# Interface mutations in a nanobody designed against a bacterial dehydrogenase

The target was a dehydrogenase from Pseudomonadota, possibly a single domain of it. Its site was largely helical, mixing acidic, amide and hydrophobic side chains beside a connecting loop.

Target sequence: MNDQQWFEYHLDQLLESLNKLEALPEFAPEHISETDELFLENFQHLIESMSTHSGDWYAEGQDVINQLVRLYPQHTHLASRDLFWFFGGDCLHFLDDEEIEFYQNMEELRFQAEQQGLHFDYEALKDRFGKTTH

Starting nanobody (VHH) sequence: EVQLVESGGGVVQPGGSLRLSCAASGFVFRVYRMSWVRQAPGKGPEWVSSIGGGGSNILYADSVKGRFTISRDNSKNTLYLQMNSLRPEDTALYYCAKEKAGRRGRYDYSSQGTLVTVSS

Folding the sequences together gives this model.
Amino acid sequence: MNDQQWFEYHLDQLLESLNKLEALPEFAPEHISETDELFLENFQHLIESMSTHSGDWYAEGQDVINQLVRLYPQHTHLASRDLFWFFGGDCLHFLDDEEIEFYQNMEELRFQAEQQGLHFDYEALKDRFGKTTH
Amino acid sequence: EVQLVESGGGVVQPGGSLRLSCAASGFVFRVYRMSWVRQAPGKGPEWVSSIGGGGSNILYADSVKGRFTISRDNSKNTLYLQMNSLRPEDTALYYCAKEKAGRRGRYDYSSQGTLVTVSS
Repeated sequence: MNDQQWFEYHLDQLLESLNKLEALPEFAPEHISETDELFLENFQHLIESMSTHSGDWYAEGQDVINQLVRLYPQHTHLASRDLFWFFGGDCLHFLDDEEIEFYQNMEELRFQAEQQGLHFDYEALKDRFGKTTH
Repeated sequence: EVQLVESGGGVVQPGGSLRLSCAASGFVFRVYRMSWVRQAPGKGPEWVSSIGGGGSNILYADSVKGRFTISRDNSKNTLYLQMNSLRPEDTALYYCAKEKAGRRGRYDYSSQGTLVTVSS
């Protein structure tokens, strides 16, 4: 994966997370709170910022991930661990040392594959060397 | 500058089929839940179906379940409604609507509508 493909991969992960959140009973129109509505708005705005390459979407992503963990600790699994690494910053506090080492190795392998013009099959490498994330 | 432009309406016999399209522009289409809404002559709006931004979380009104299929193509910024086994009571103005950011079941933009007439 080149940097653009890596970016698009994580954007697709965010869209999947948004869809899973919207399927939760507490996010249904008849139950959703004002706090939940604001969180969905922030999540949608992040995806818009990334899609248009506008603003400081890394910092915005860090904020959205921290809001997920703080407000919805029972649902943190709806965001893949890839997103915690990708946004970085304070999000890295939620990763253990084994996860940090895994992602550092994946970034190195991706860089080497790009330098050599080789395909980087991230899903195959996750199955071979990583933990399954939910 | 949000634009929603629908097409595919017309006159069809009972039991027939139509496919509606809704072309979207001026917003990041894949982020937003989209709906089809219909309004029969002399009646208020009736929600028909909705679909999540990623193409999952599909819902139907009971009156259309098993006959209508909602879909979207985010690469083409287009929403679809496949209508099968059409009945005279499906006659209405059909329009697509964009859900407001952070708001579930509330719309901030809609198309003008395309007329579907089901009659012999």

Residues were numbered sequentially along each chain, without an antibody numbering scheme. All structures and effects were computed, and none was measured by experiment. Each variant was built from and compared with the working design, the best so far, which was initially the starting nanobody. All mutations were in the binder.

## G53->L/S56->L/N57->L

All told, the G53->L/S56->L/N57->L variant was predicted to bind much more weakly. The leucines together covered target L18, N19, K20, E22 and A23, and backbone hydrogen bonds to target E22 and Q44 appeared. However, binder N57's hydrogen bond to the target N19 backbone disappeared, as did binder R104's contact with target L40. Covering polar groups with hydrocarbon may have cost more than the added packing returned.

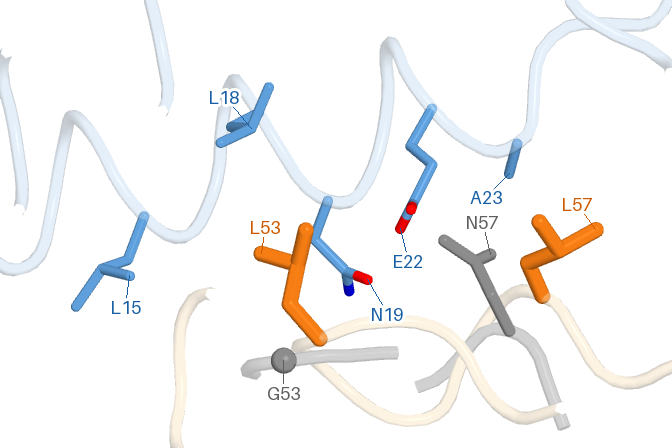
G53->L/N57->L near target L15, L18, N19, E22 and A23, with old side chains gray, new ones orange and target residues blue. In every panel, a dashed line is a polar contact in that particular model; a bond that most other predictions lack is treated as absent in the text.

## G53->D/G102->N/R104->N

Predicted engagement of the target by the G53->D/G102->N/R104->N variant waned sharply, and the complex could not be modelled reliably. Previously, binder G53 had grazed target N19, and the binder G102 backbone had hydrogen-bonded to target Q44. Binder R104 had bonded to the backbone of target E22 and F27, a reach that asparagine probably lacked.

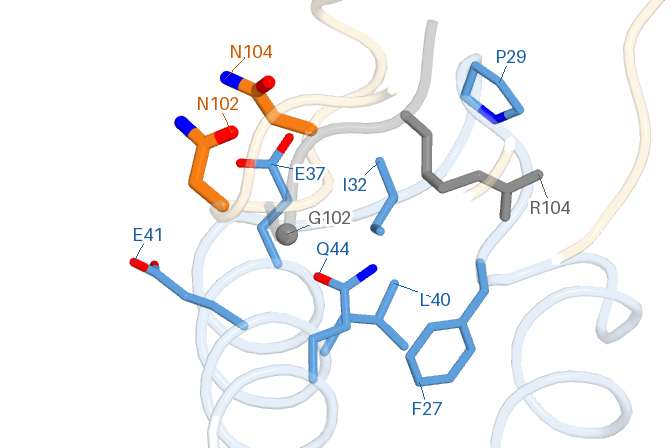
G102->N/R104->N, overlaid on the working design's pose, near target F27, P29, I32, L40 and Q44.

## V28->N

V28->N was strongly unfavorable for predicted binding. Valine had rested against target E48 and S51, whereas the variant had no dependable placement. A polar amide was presumably a poor substitute for this compact nonpolar contact.

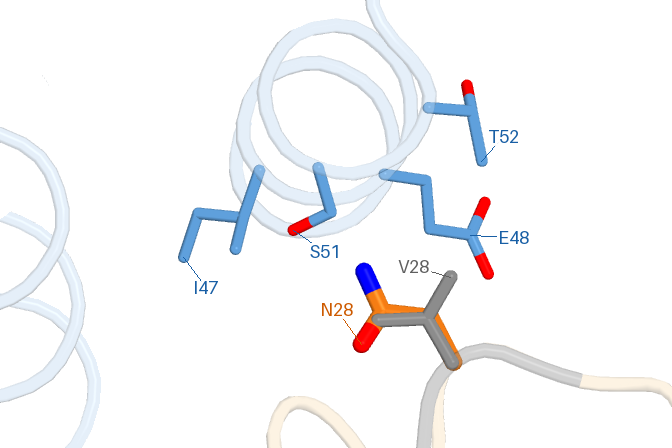
V28->N, overlaid on the working design's pose, near target I47, E48, S51 and T52.

## Y32->N

Overall, the Y32->N variant was expected to bind far more weakly. Tyrosine had both lain against and hydrogen-bonded to target E48. The new contacts were uncertain, but removal of the broad aromatic surface was a plausible cause.

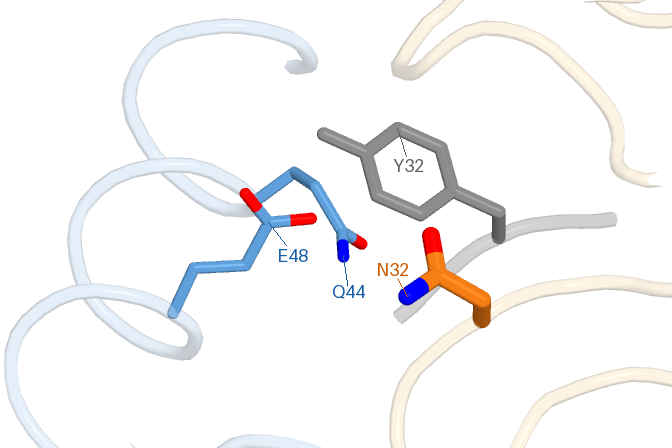
Y32->N beside target Q44 and E48.

## V28->R/G52->R/N57->Y/R104->V

Modelled engagement by the V28->R/G52->R/N57->Y/R104->V variant fell steeply, leaving no trustworthy arrangement. Larger side chains replaced those facing target E48, E22 and N19, while valine could not reproduce the side-chain hydrogen bonds of binder R104. Possible crowding could not be separated from lost bonding.

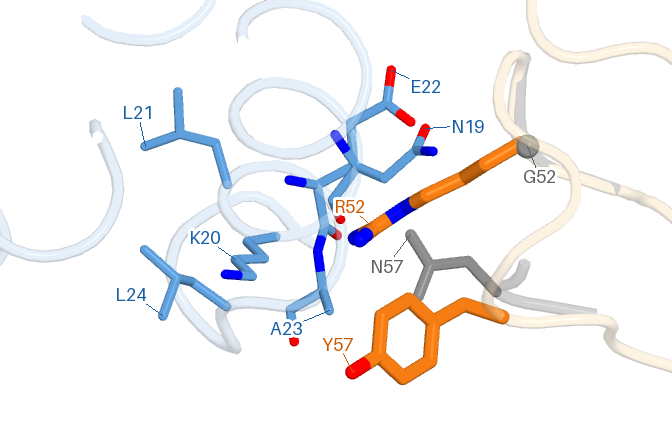
G52->R/N57->Y, overlaid on the working design's pose, along target N19 to L24.

## N57->I

N57->I was computed to be highly unfavorable for binding. It removed the amide that had bonded to the target N19 backbone, and the resulting interface was unresolved. A bulky, branched hydrophobe may also have fitted poorly against this helix.

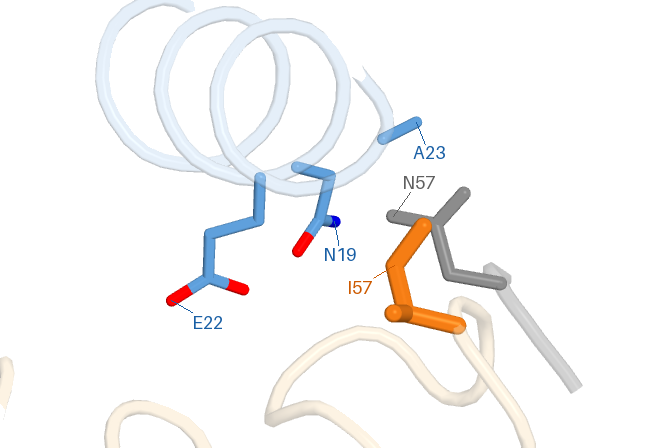
N57->I beside target N19, E22 and A23.

## R104->L

The R104->L variant was predicted to bind much more weakly and could not be placed with confidence. Arginine had lain against target P29, I32 and L40 while bonding to the backbone of target E22 and F27. Leucine retained hydrocarbon but lacked the length and hydrogen-bond donors, suggesting that hydrophobicity alone was insufficient.

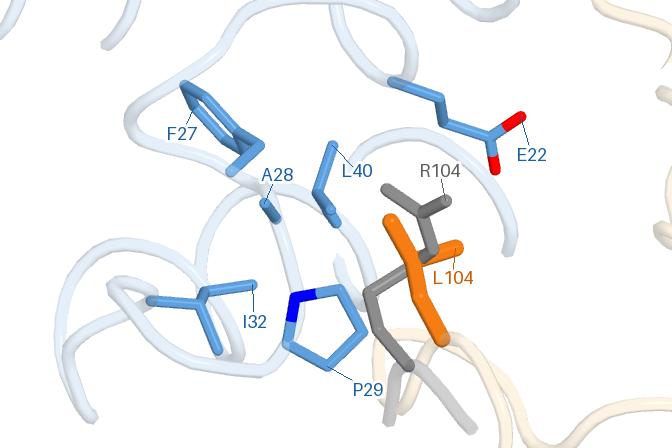
R104->L among target E22, F27, P29, I32 and L40.

## V28->L

Computed engagement by the V28->L variant waned markedly. No reliable model showed what replaced valine's contacts with target E48 and S51. Because leucine is also nonpolar, the result suggested that size and branching mattered here.

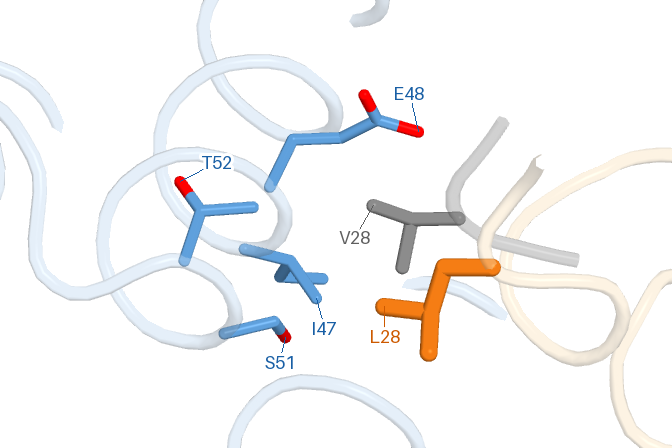
V28->L beside target I47, E48, S51 and T52.

## V28->N/N57->I/G102->V

V28->N/N57->I/G102->V was very unfavorable for predicted binding and left the geometry uncertain. The first two mutations had each been damaging alone. Whether valine also disturbed the backbone bond from binder position 102 to target Q44 therefore remained unknown.

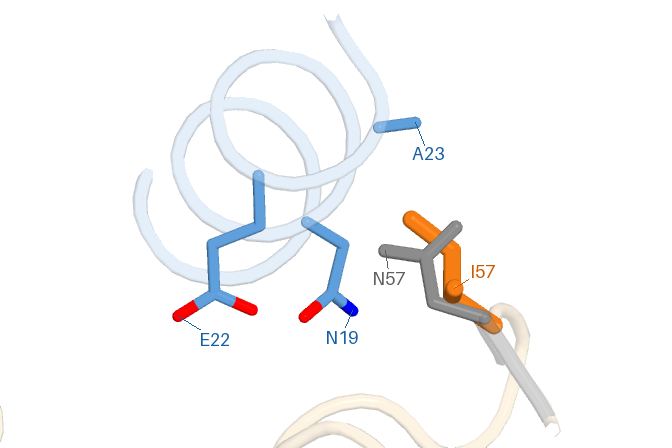
N57->I, overlaid on the working design's pose, near target N19, E22 and A23.

## R103->F

All told, the R103->F variant was expected to bind far more weakly. Arginine had lain against target E37 and formed a salt bridge with it. Although the new arrangement was unclear, a neutral ring cannot supply that charge pairing, which probably explained the loss. The starting nanobody remained the working design.

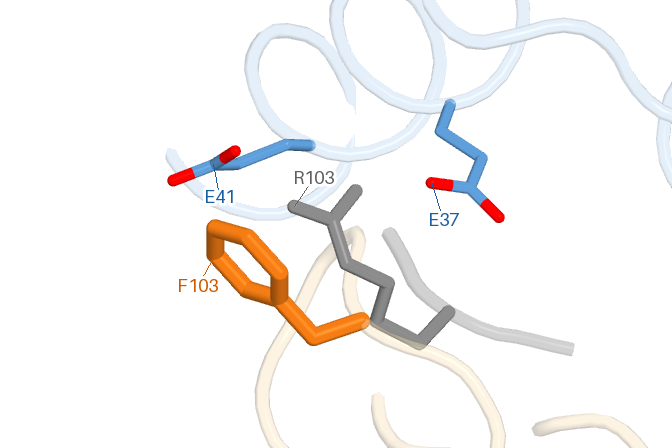
R103->F beside target E37 and E41.

## R30->F/S56->G/N57->G/R103->K

Predicted engagement by the R30->F/S56->G/N57->G/R103->K variant intensified, and it became the working design. Binder F30 gave up arginine's hydrogen bond to target S51 but lay against target L11, L15 and S51, a partly hydrophobic patch suited to a ring. Both glycines only brushed target N19, so the hydrogen bond from binder N57 was dispensable in this combination. Binder K103 preserved the salt bridge to target E37.

Elsewhere, binder R33 gained a salt bridge to target E22, and binder V31 exchanged packing against target Q44 for a backbone hydrogen bond. No single mutation could be credited with the gain.

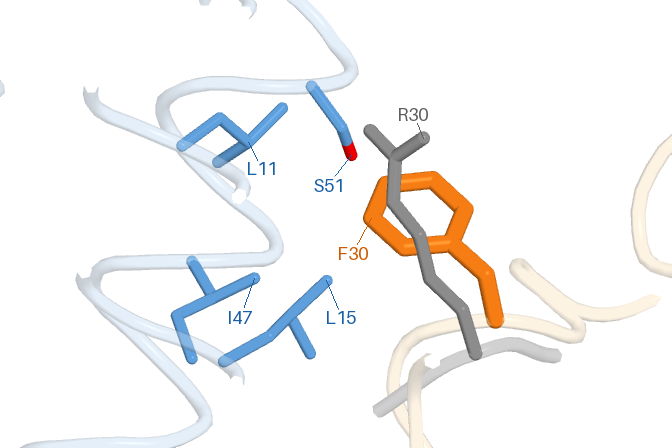
R30->F among target L11, L15, I47 and S51.

## V28->L/G57->N/A101->R/G102->S

V28->L/G57->N/A101->R/G102->S was strongly unfavorable for modelled binding, and no credible complex emerged. Arginine replaced an alanine that had skimmed target E41 and Q44, serine replaced the glycine bonded to target Q44, and asparagine returned beside target N19. V28->L, already damaging alone, might have sufficed to explain the result.

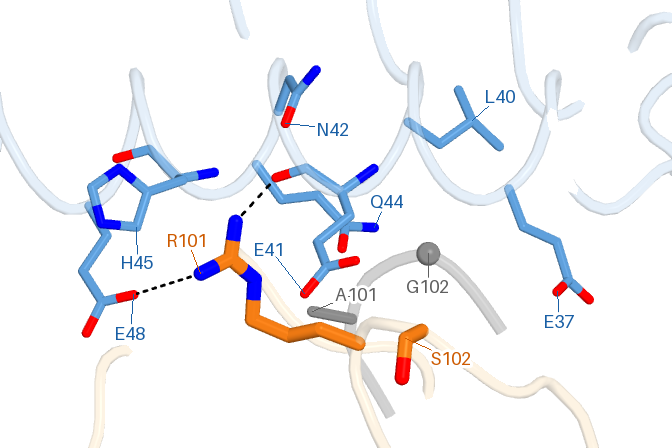
A101->R/G102->S near target E37, L40, E41, Q44 and E48.

## A101->S

On balance, the A101->S variant was predicted to bind about as strongly as the working design, and it was not retained. Serine turned a marginal contact with target Q44 into a hydrogen bond. Binder V31 and Y32 gained packing against that glutamine, but V31 lost its backbone bond to it, so the changes may have cancelled.

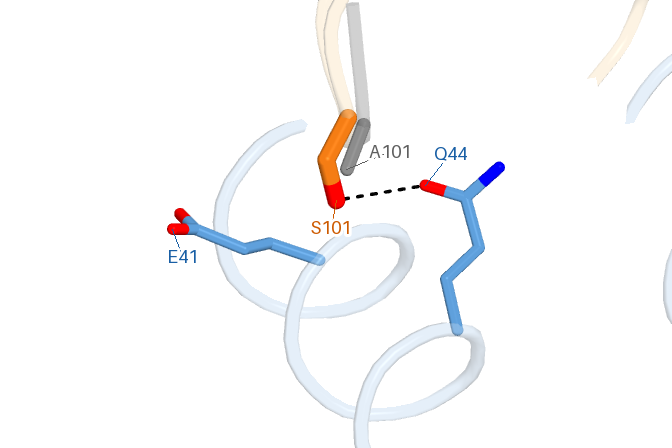
A101->S beside target E41 and Q44.

## Y32->F/R33->F/G56->E

Computed engagement by the Y32->F/R33->F/G56->E variant strengthened, and all three mutations were carried forward. Binder F32 lost the hydrogen bond to target E48 but lay against target Q44 and E48. Together with Y32->N, this suggested that the ring mattered more than the hydroxyl.

Binder F33 replaced the salt bridge to target E22 with packing. Binder E56 made fuller contact with target N19 but brought a negative charge near target E22. The individual contributions were not isolated.

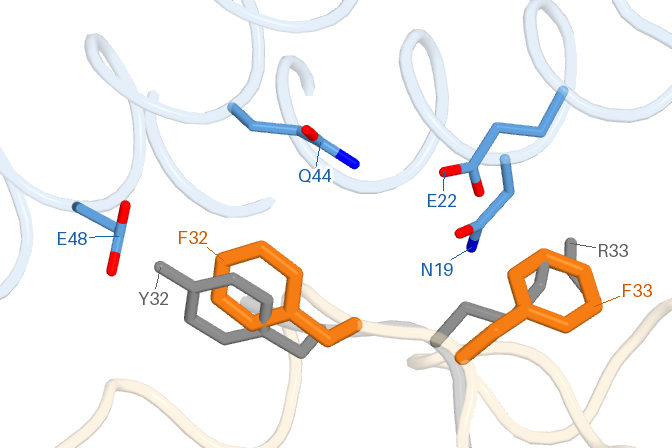
Y32->F/R33->F near target N19, E22, Q44 and E48.

## E56->G

E56->G was favorable for predicted binding and entered the working design. Glycine replaced glutamate's packing against target N19 with a backbone hydrogen bond. Binder G53 and G54 gained backbone bonds to target E22, and binder V31 regained its bond to target Q44. Neither binder position 56 nor binder E99 now held a like charge near target E22. Relief of repulsion, together with a closer backbone fit, was the likely explanation.

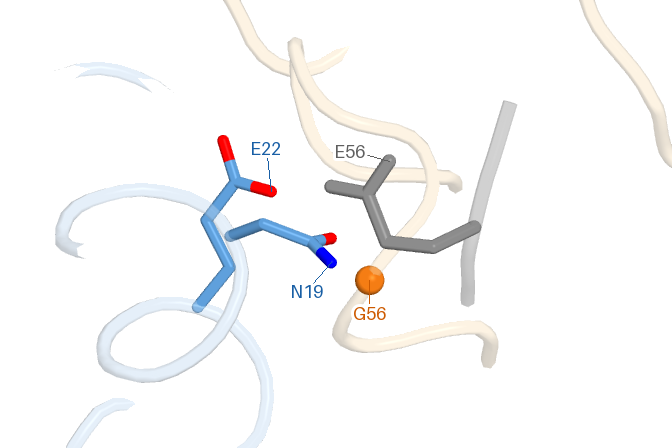
E56->G beside target N19 and E22.

## V28->Q/V31->Y/G53->N

The V28->Q/V31->Y/G53->N variant was predicted to bind much more weakly and was set aside. Binder V28 had contacted target E48, binder V31 had fitted against target Q44 and I47, and the binder G53 backbone had bonded to target E22. Each replacement was larger, making crowding plausible, although the model was too uncertain to show it.

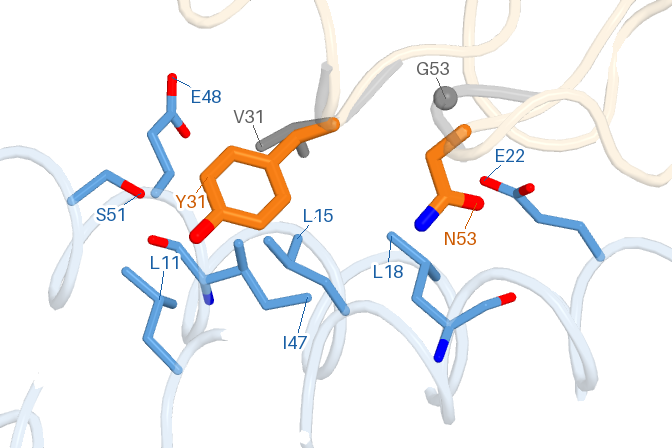
V31->Y/G53->N, overlaid on the working design's pose, near target L15, L18, E22, I47 and E48.

## R30->F/Y32->F/R33->F/S56->G/N57->G/R103->K

The best design overall was the one produced by E56->G. It carried these six net mutations, had a confidently modelled interface and ranked far above the starting nanobody.

Final sequence: EVQLVESGGGVVQPGGSLRLSCAASGFVFFVFFMSWVRQAPGKGPEWVSSIGGGGGGILYADSVKGRFTISRDNSKNTLYLQMNSLRPEDTALYYCAKEKAGKRGRYDYSSQGTLVTVSS

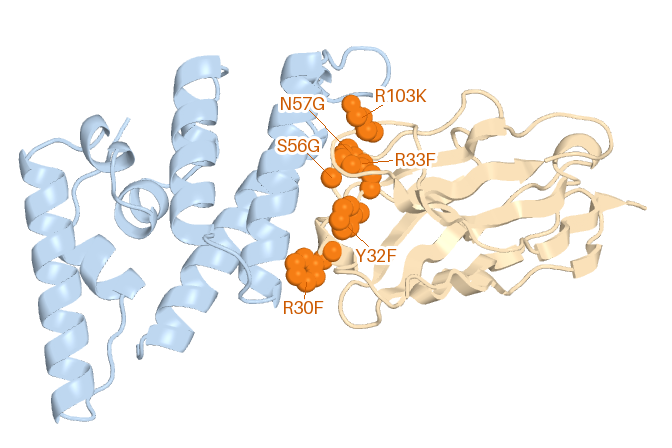
The final complex, with the target pale blue, the binder pale orange and side chains that differ from the start as orange spheres.

Along the target helices, the predictions favored compact valines at binder positions 28 and 31, against target Q44, I47 and E48. They also favored designs with phenylalanine at binder positions 30, 32 and 33, against target L15, E48 and E22 respectively, although these arrived in combinations. Near target N19 and E22, they preferred a glycine-rich binder loop that bonded through the backbone of G53, G54 and G56.

The rest of the modelled interface relied on the binder G102 backbone at target Q44 and a positive charge at binder position 103 opposite target E37. Binder R104 bonded to the target F27 backbone while lying across target P29, I32 and L40, and binder L59 also met target P29.

The predictions argued against asparagine or even leucine at binder position 28, loss of the ring at 32, glutamate at 56, bulky hydrophobes at 57, and nonpolar replacements at 103 or 104.